Editing a nanobody against a PAS domain-containing protein

The target was a PAS domain-containing protein, or possibly one domain of it: MEEVCEQLKPILEESEQAIYVYLDDDHKICNKKFASLLGYSSAMEWSEIQESLLDTCVEDDGSRETLVSAYQNAVESFTGSCIDVTWKKKNGNNVKTKLILVPYIYNNHLFALHFVSKD

The starting binder was a 119-residue nanobody: QVKLQESGGGLVQPGESLTLSCAVSVRYFSAYDLGWYRQAPGKQREMVASITVFGYKKYLDSVKGRFTVSRDNTKNTVKLQMNSLKPEDTAIYYCNADTYRRGELYDYWGQGTQVTVSS

Structure prediction before any mutation:
């Protein structure tokens, strides 16, 4: 994951959008804007959450199913998608977003880049 | 050409530990729910542990606290740490990977690895 972080550092640090990269719950990173969007104090605090992303950060079952389906379609067809996701913030409030999911390959591993915007 | 290969089985004494590993040869490992099942002679196959795409874990009641499932999407592996083994844990252990794509279930199984706990 460190290699992916180094490769994507310019995008993560300089983008005005909230961005996260997910491979599994133990291998994920985000920029400060995404961490702040969900009410975390830092990108590292979010990245170090060991509990399920779906249970911890996603508000409802509809959003969970949509994320799983979009991720599966991206890895099968290597195509991006635009979906609606309602997130659960650290304080328990929610935030509705539009999410652009883009498949990304580095060192023969498939990651998903997520560009997140408030509705 | 999906291939699941289990390893790490063997003969052990009660109270000992084993780590099972499953190498999953799929192009899109990150998109699969993974599981471990077991079948003793003359008995029905039962789910032992499962882990979803986003890391949510479930366990058979009789193994909770003794067994831990994990996934590493950088290595395309799912593992089962089995601690405090008992004679009743003796079985063939099977690795499973499944995914949904556009409403269709793709469901794959390994050939199994024998775990024997002496009585």
């Amino acid at each position: 994951m460190e290699e992916v972080c180094e490769q994507l550092k310019p995008i993560l640090e300089e983008s005005e959008q909230a961005i996260y990269v997910y491979l599994d719950d133990d291998h994920k990173i985000c920029n400060k804007k995404f961490a702040s969007l969900l009410g975390y104090s830092s990108a590292m605090e979010w990245s170090e959450i060991q509990e399920s992303l779906l249970d911890t950060c996603v508000e409802d079952d509809g959003s969970r199913e949509t994320l799983v389906s979009a991720y599966q379609n991206a890895v099968e067809s290597f195509t991006g998608s635009c979906i609606d996701v309602t997130w659960k913030k650290k304080n328990g409030n929610n935030v509705k977003t539009k999410l652009i999911l883009v498949p990304y390959i580095y060192n023969n591993h498939l990651f998903a880049l997520h560009f997140v915007s408030k509705d | 050409q999906v291939k699941l290969q289990e390893s790490g089985g063997g003969l052990v004494q009660p109270g000992e530990s084993l780590t099972l590993s499953c190498a999953v040869s799929v192009r899109y490992f990150s998109a699969y729910d993974l599981g471990w099942y077991r079948q003793a002679p003359g008995k029905q196959r039962e789910m032992v542990a499962s882990i979803t795409v986003f890391g949510y874990k479930k366990y058979l009641d009789s193994v909770k606290g003794r067994f831990t499932v994990s996934r590493d999407n950088t290595k395309n592996t799912v593992k089962l740490q089995m601690n405090s083994l008992k004679p009743e844990d003796t079985a063939i252990y099977y690795c499973n990977a499944d995914t949904y794509r556009r409403g269709e279930l793709y469901d794959y199984w390994g050939q199994g690895t024998q775990v024997t706990v002496s009585s």

The site on the target was largely helical, comprising L53 to D55 and much of the stretch from R64 to S77. Strands contributed Y20, Y22, L23, L101, L110 and H114, and loops added a few more residues. All structures and binding outcomes here came from computation, not experiment.

Each trial edited the parent sequence, the best design up to that point. The first parent was the starting nanobody, which could not be placed reliably on the target. Numbering is sequential along each chain and follows no antibody scheme.

Trial 1 logged V53→Y + F54→K + Y56→N + Y100→N, and predicted affinity for the target worsened. The edits enlarged one CDR2 side chain and traded aromatic rings in CDR2 and CDR3 for charged or polar groups. Neither design had a dependable pose, so no contact explained the decline.

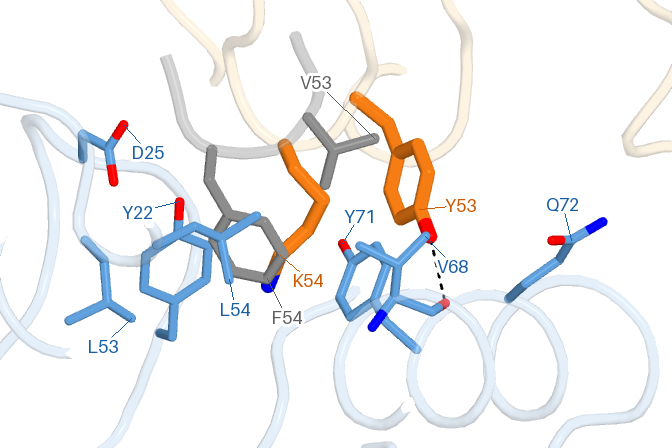
Binder edits F54→K and V53→Y, with old side chains in gray, new ones in orange, and target residues including Y22, L54, V68 and Y71 in blue. Only one of the repeated predictions is pictured each time, with dashes for its possible hydrogen bonds; the discussion ignores those that don't recur across predictions.

In trial 2, Y28→Q + S30→K + A31→I + Y100→L was predicted to weaken binding. CDR1 lost a ring and gained a positive charge and a branched side chain, while a CDR3 tyrosine became aliphatic. The binder's placement remained uncertain.

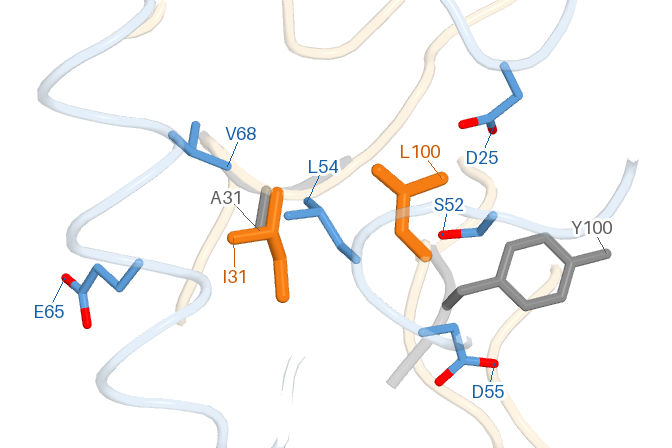
Y100→L and A31→I near target D25, L54, D55, E65 and V68, with the old binder laid onto the new pose.

In trial 3, modelled binding by the Y32→H variant trailed that of the parent sequence. Histidine put a smaller, more polar ring into CDR1, but there was no trustworthy interface in which to interpret its effect.

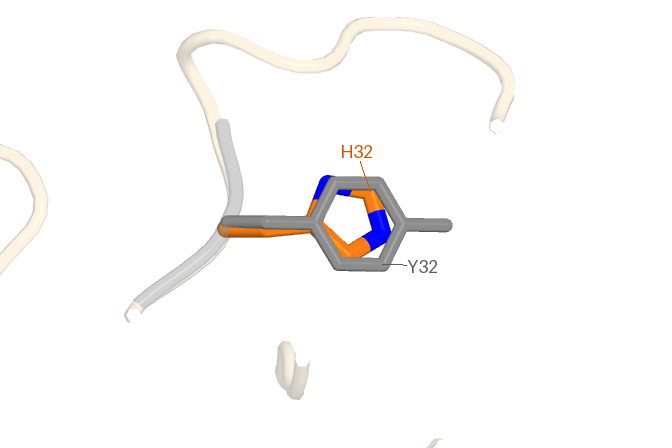
Y32→H, with the old binder laid onto the new pose and no target residue near enough to draw.

Trial 4 logged S30→I + Y32→W + R102→K, and computed affinity fell. The edits added hydrophobic bulk to CDR1 and swapped one positive side chain for another in CDR3, without settling the nanobody on the target.

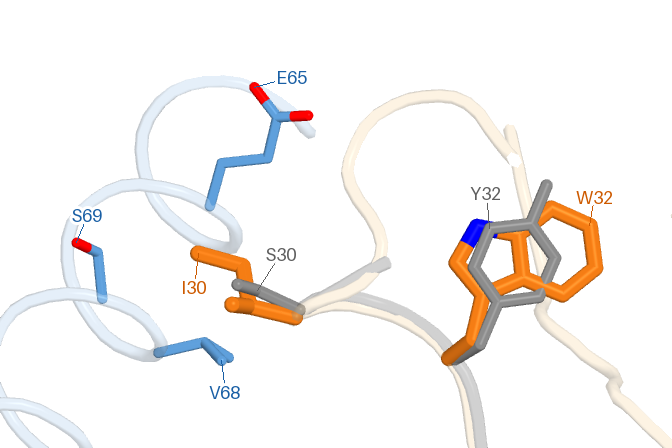
S30→I and Y32→W near target E65, V68 and S69, with the old binder laid onto the new pose.

In trial 5, A31→G + Y56→D + Y100→P was predicted to reduce binding. Glycine generally loosens a loop and proline restricts one, while aspartate added negative charge to CDR2. No clear pose emerged, and the starting nanobody remained the parent sequence.

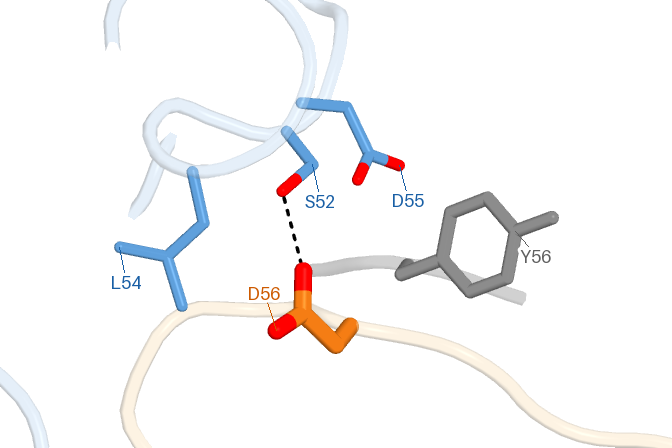
Y56→D beside target S52, L54 and D55.

In trial 6, predicted binding by the Y100→R + R102→N + G103→D variant surpassed that of the parent sequence, and these CDR3 edits were carried forward. A defined pose now appeared. Binder R100 only grazed target Q72 and E76, and binder N102 and D103 made no lasting contact, so their own contacts hardly explained the gain. Firmer packing came from unedited binder residues: Y28 lay against target I105 and L110, F54 against target Y22, L54, V68 and Y71, and Y56 against target L54.

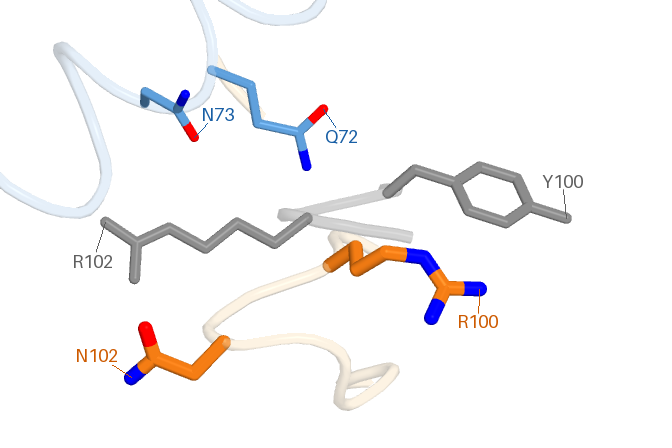
Y100→R and R102→N beside target Q72 and N73.

Trial 7 logged Y28→K + S30→I + T99→S + R100→G, and predicted affinity worsened sharply. In the parent sequence, Y28 rested on target I105 and L110, while the other edited residues touched the target only lightly. The variant lost its defined pose. Putting a charged lysine beside those hydrophobic side chains was a plausible cause, although the edits were not separated.

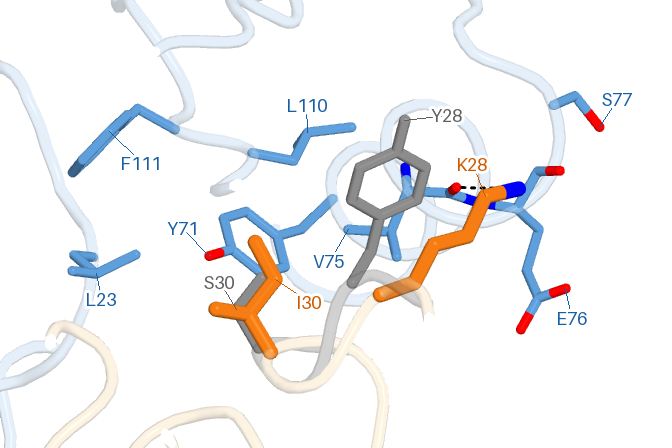
Y28→K and S30→I with target L23, Y71, V75, E76 and L110.

In trial 8, F54→S was predicted to weaken binding greatly. This CDR2 phenylalanine had nestled among target Y22, L54, V68 and Y71, and with serine the binder could no longer be placed reliably. A small polar side chain probably left that aromatic and aliphatic pocket unfilled, which suggested that the ring was an anchor.

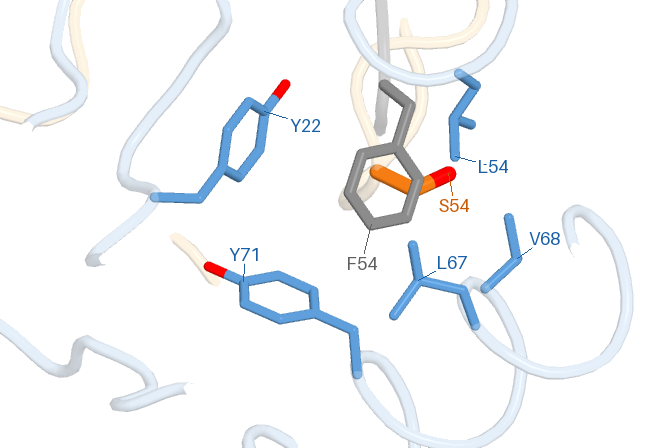
F54→S among target Y22, L54, L67, V68 and Y71.

In trial 9, computed binding by the Y28→V variant fell far behind that of the parent sequence. Removing the CDR1 ring that had covered target I105 and L110 was enough to leave the pose uncertain. Valine is hydrophobic too, so this patch seemed to need something more, perhaps the reach or broad face of tyrosine.

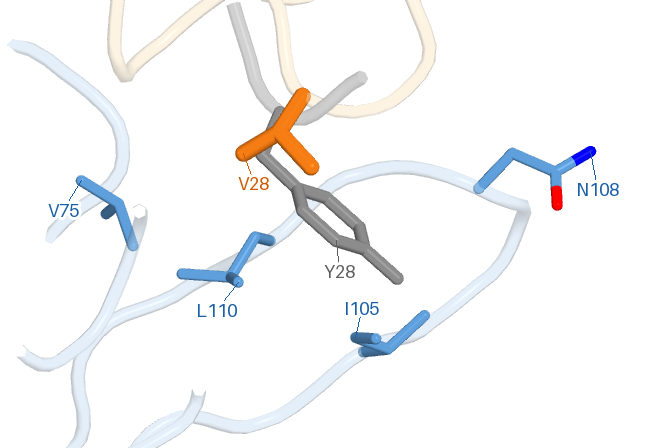
Y28→V beside target V75, I105, N108 and L110.

Trial 10 logged Y28→F + F54→I + G55→T + Y56→I, and expected affinity declined. The edits altered the rings that had packed around target L110, Y71 and L54, and replaced a flexible glycine that had no steady contact. No reliable pose remained. Hydrophobic character alone again seemed insufficient, though no single edit could be blamed.

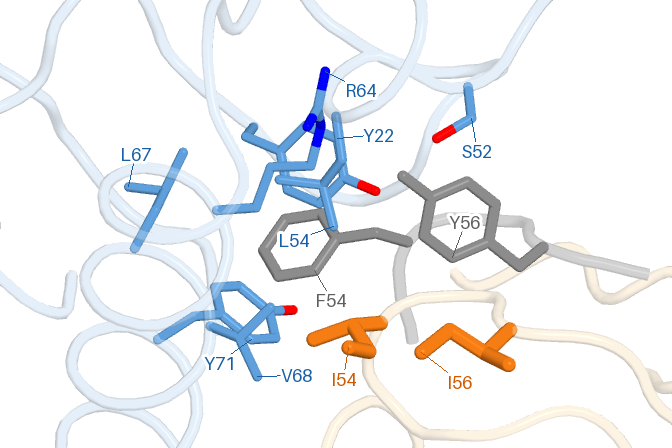
F54→I and Y56→I with target Y22, L54, R64, V68 and Y71.

In trial 11, F54→Y was predicted to strengthen binding, and it entered the parent sequence. Like phenylalanine, binder Y54 packed against target Y22, L54 and Y71, but it now met L67 and H114 in place of V68. It also formed hydrogen bonds to target Y20 and H114 and a backbone hydrogen bond to target Y22. The added hydroxyl apparently found polar partners within a mostly hydrophobic pocket, outweighing the loss of packing between binder Y56 and target L54.

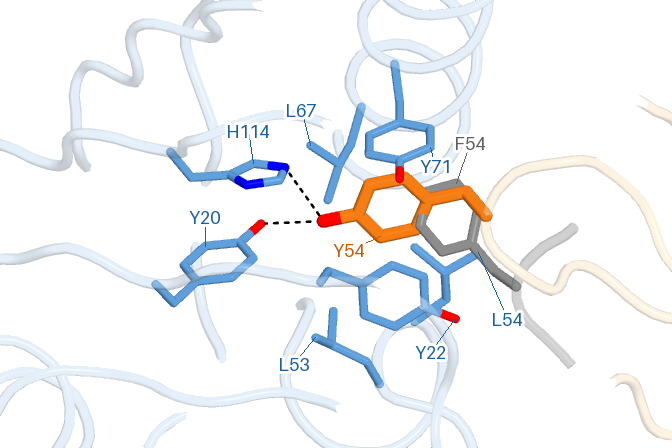
F54→Y among target Y20, Y22, L54, L67, Y71 and H114.

In trial 12, modelled binding by the Y32→F + N102→R + D103→G variant resembled that of the parent sequence, which was retained. None of these positions had held a steady contact, and afterwards only binder R102 brushed target E76. Restoring the starting residues at 102 and 103 at no evident cost hinted that Y100→R had mattered most in trial 6, though the changes at 32 and 54 clouded that comparison.

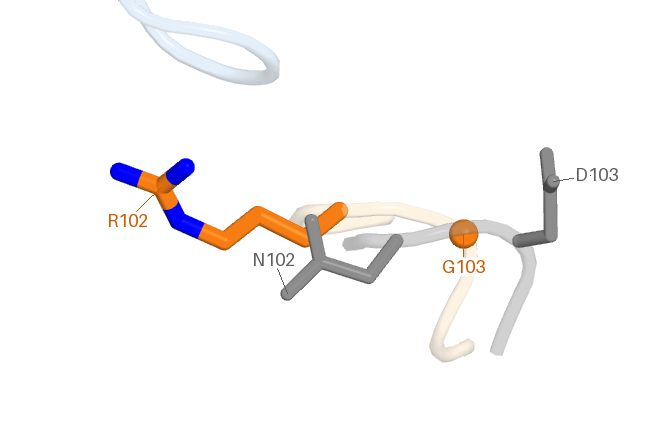
N102→R and D103→G, with no target residue near enough to draw.

Trial 13 logged S30→R, and predicted affinity dropped steeply. The CDR1 serine had been hydrogen bonded to the backbone of target L110, whereas the arginine variant had no dependable pose. A long, charged side chain may not have fitted where serine approached the target so closely.

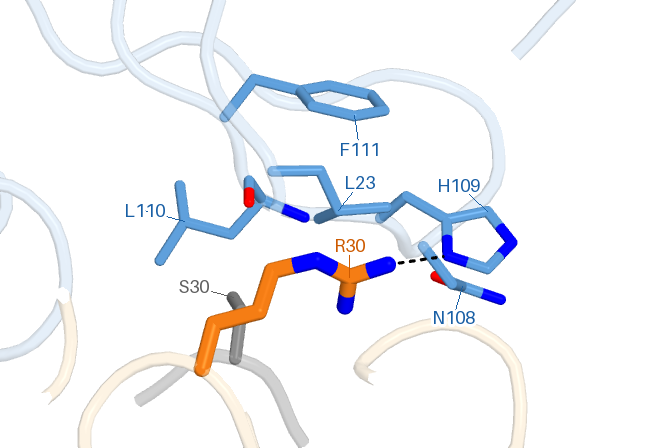
S30→R beside target L23, N108, H109, L110 and F111.

In trial 14, Y32→H + D33→N + T52→D + Y56→L was predicted to strengthen binding greatly, and all four edits were carried forward. In CDR2, D52 packed against target V68, where threonine had made no steady contact. Binder L56 lay against target L54 and D55, perhaps fitting more closely than the bulkier tyrosine, which had only skimmed L54. In CDR1, H32 gained light contact with target Q72 and E76, and N33 grazed target V68 as well as Q72.

The pose also shifted. Binder Y28 left target I105 for V75 and E76, and binder A31 gained a backbone hydrogen bond to target Q72. The hydrogen bonds from binder S30 to target L110 and from binder Y54 to target Y20 disappeared. The gain could therefore be credited only to the whole set. Y32→H alone had been unfavorable in trial 3, a reminder that an edit must be judged in its context.

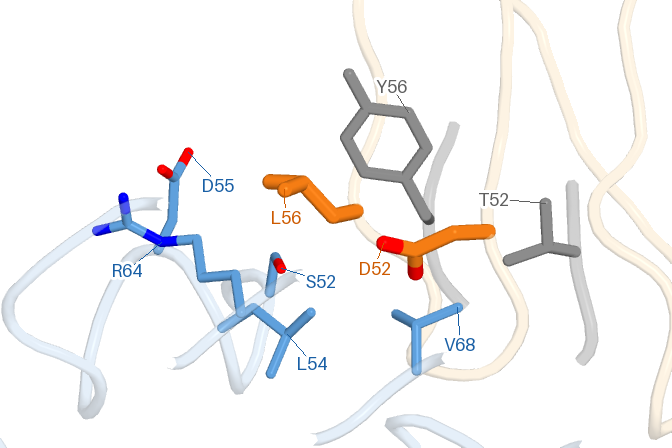
Y56→L and T52→D with target S52, L54, D55, R64 and V68.

In trial 15, predicted binding by the G55→D + L56→Y + R100→T + D103→G variant trailed that of the parent sequence by a wide margin. Binder Y56 kept the packing on target L54 and D55. Position 100 exchanged packing on target S69 for packing on Q72 and hydrogen bonds with Q72 and N73, while position 103 kept only its backbone bond to target N73. Binder G55 had been close to target D25, so an aspartate there may have been repelled. Whichever edit was responsible, the new hydrogen bonds did not compensate.

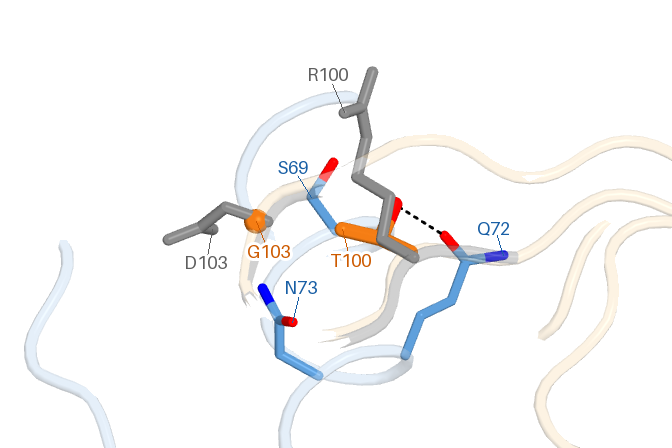
R100→T and D103→G beside target S69, Q72 and N73.

Trial 16 logged D52→R + T99→I + D103→E, and computed affinity worsened greatly. Binder R52 only brushed target V68 and Q72, where aspartate had packed against V68. Isoleucine lacked the hydroxyl of binder T99, and both the hydrogen bond and the packing with target E76 vanished. The longer E103 lost the bonds to target N73. The pose shifted too, taking binder Y28 away from target V75 and E76 and back to I105. These losses together probably undid the previous arrangement.

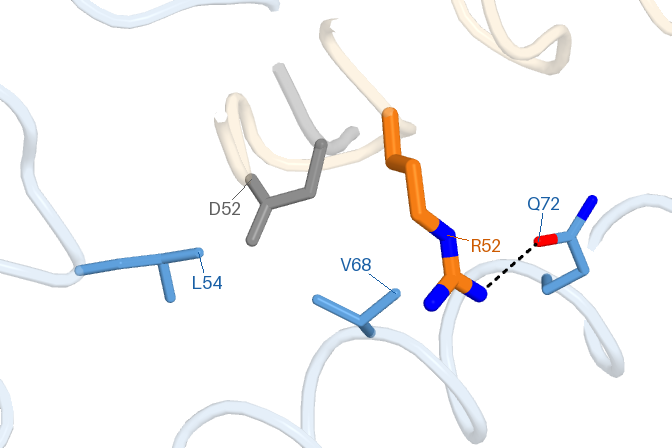
D52→R beside target L54, V68 and Q72.

The best design overall came from trial 14. It carried Y32→H + D33→N + T52→D + F54→Y + Y56→L + Y100→R + R102→N + G103→D, had a confidently modelled interface, and was predicted to bind far better than the starting nanobody.

Its sequence was: QVKLQESGGGLVQPGESLTLSCAVSVRYFSAHNLGWYRQAPGKQREMVASIDVYGLKKYLDSVKGRFTVSRDNTKNTVKLQMNSLKPEDTAIYYCNADTRRNDELYDYWGQGTQVTVSS

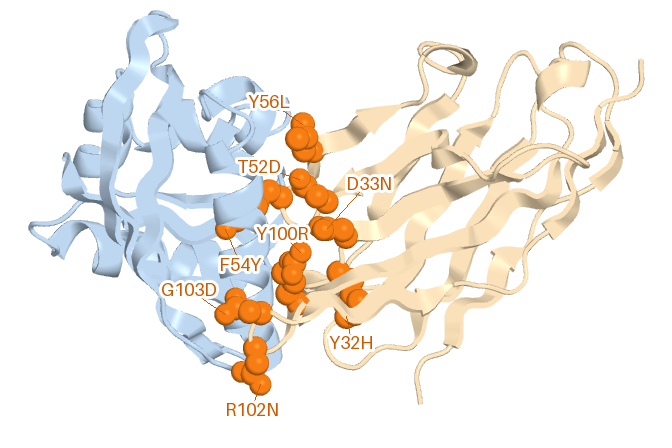
The whole final complex, with the target in pale blue, the binder in pale orange, and side chains that differ from the start as orange spheres.

Against this target, the predictions favored tyrosines at binder positions 54 and 28, both supported by single edits. Y54 filled the pocket formed by target Y22, L53, L54, L67, V68 and Y71 and hydrogen bonded to target H114. Binder Y28 covered target V75, E76 and L110. Compact side chains completed the packing, with binder A31 on target V75 and E76, binder D52 and V53 around target V68, and binder L56 on target L54 and D55.

Along the polar side of the target helix, the favored design used CDR3 mainly for hydrogen bonds and charge pairing, although no single edit tested these contacts. Binder T99 hydrogen bonded to target E76, and binder R101 formed a salt bridge with it. Binder D98 bonded through its backbone to target Q72, binder N102 engaged target N73 and S77, binder D103 held target N73, and binder R100 rested on target S69.

The predictions argued most directly against small replacements for the rings at binder positions 28 and 54, and against arginine at 30. More tentatively, since the edits came in groups, they disfavored an acid at 55, a long positive side chain at 52, and replacing the short polar side chains at 99 and 103.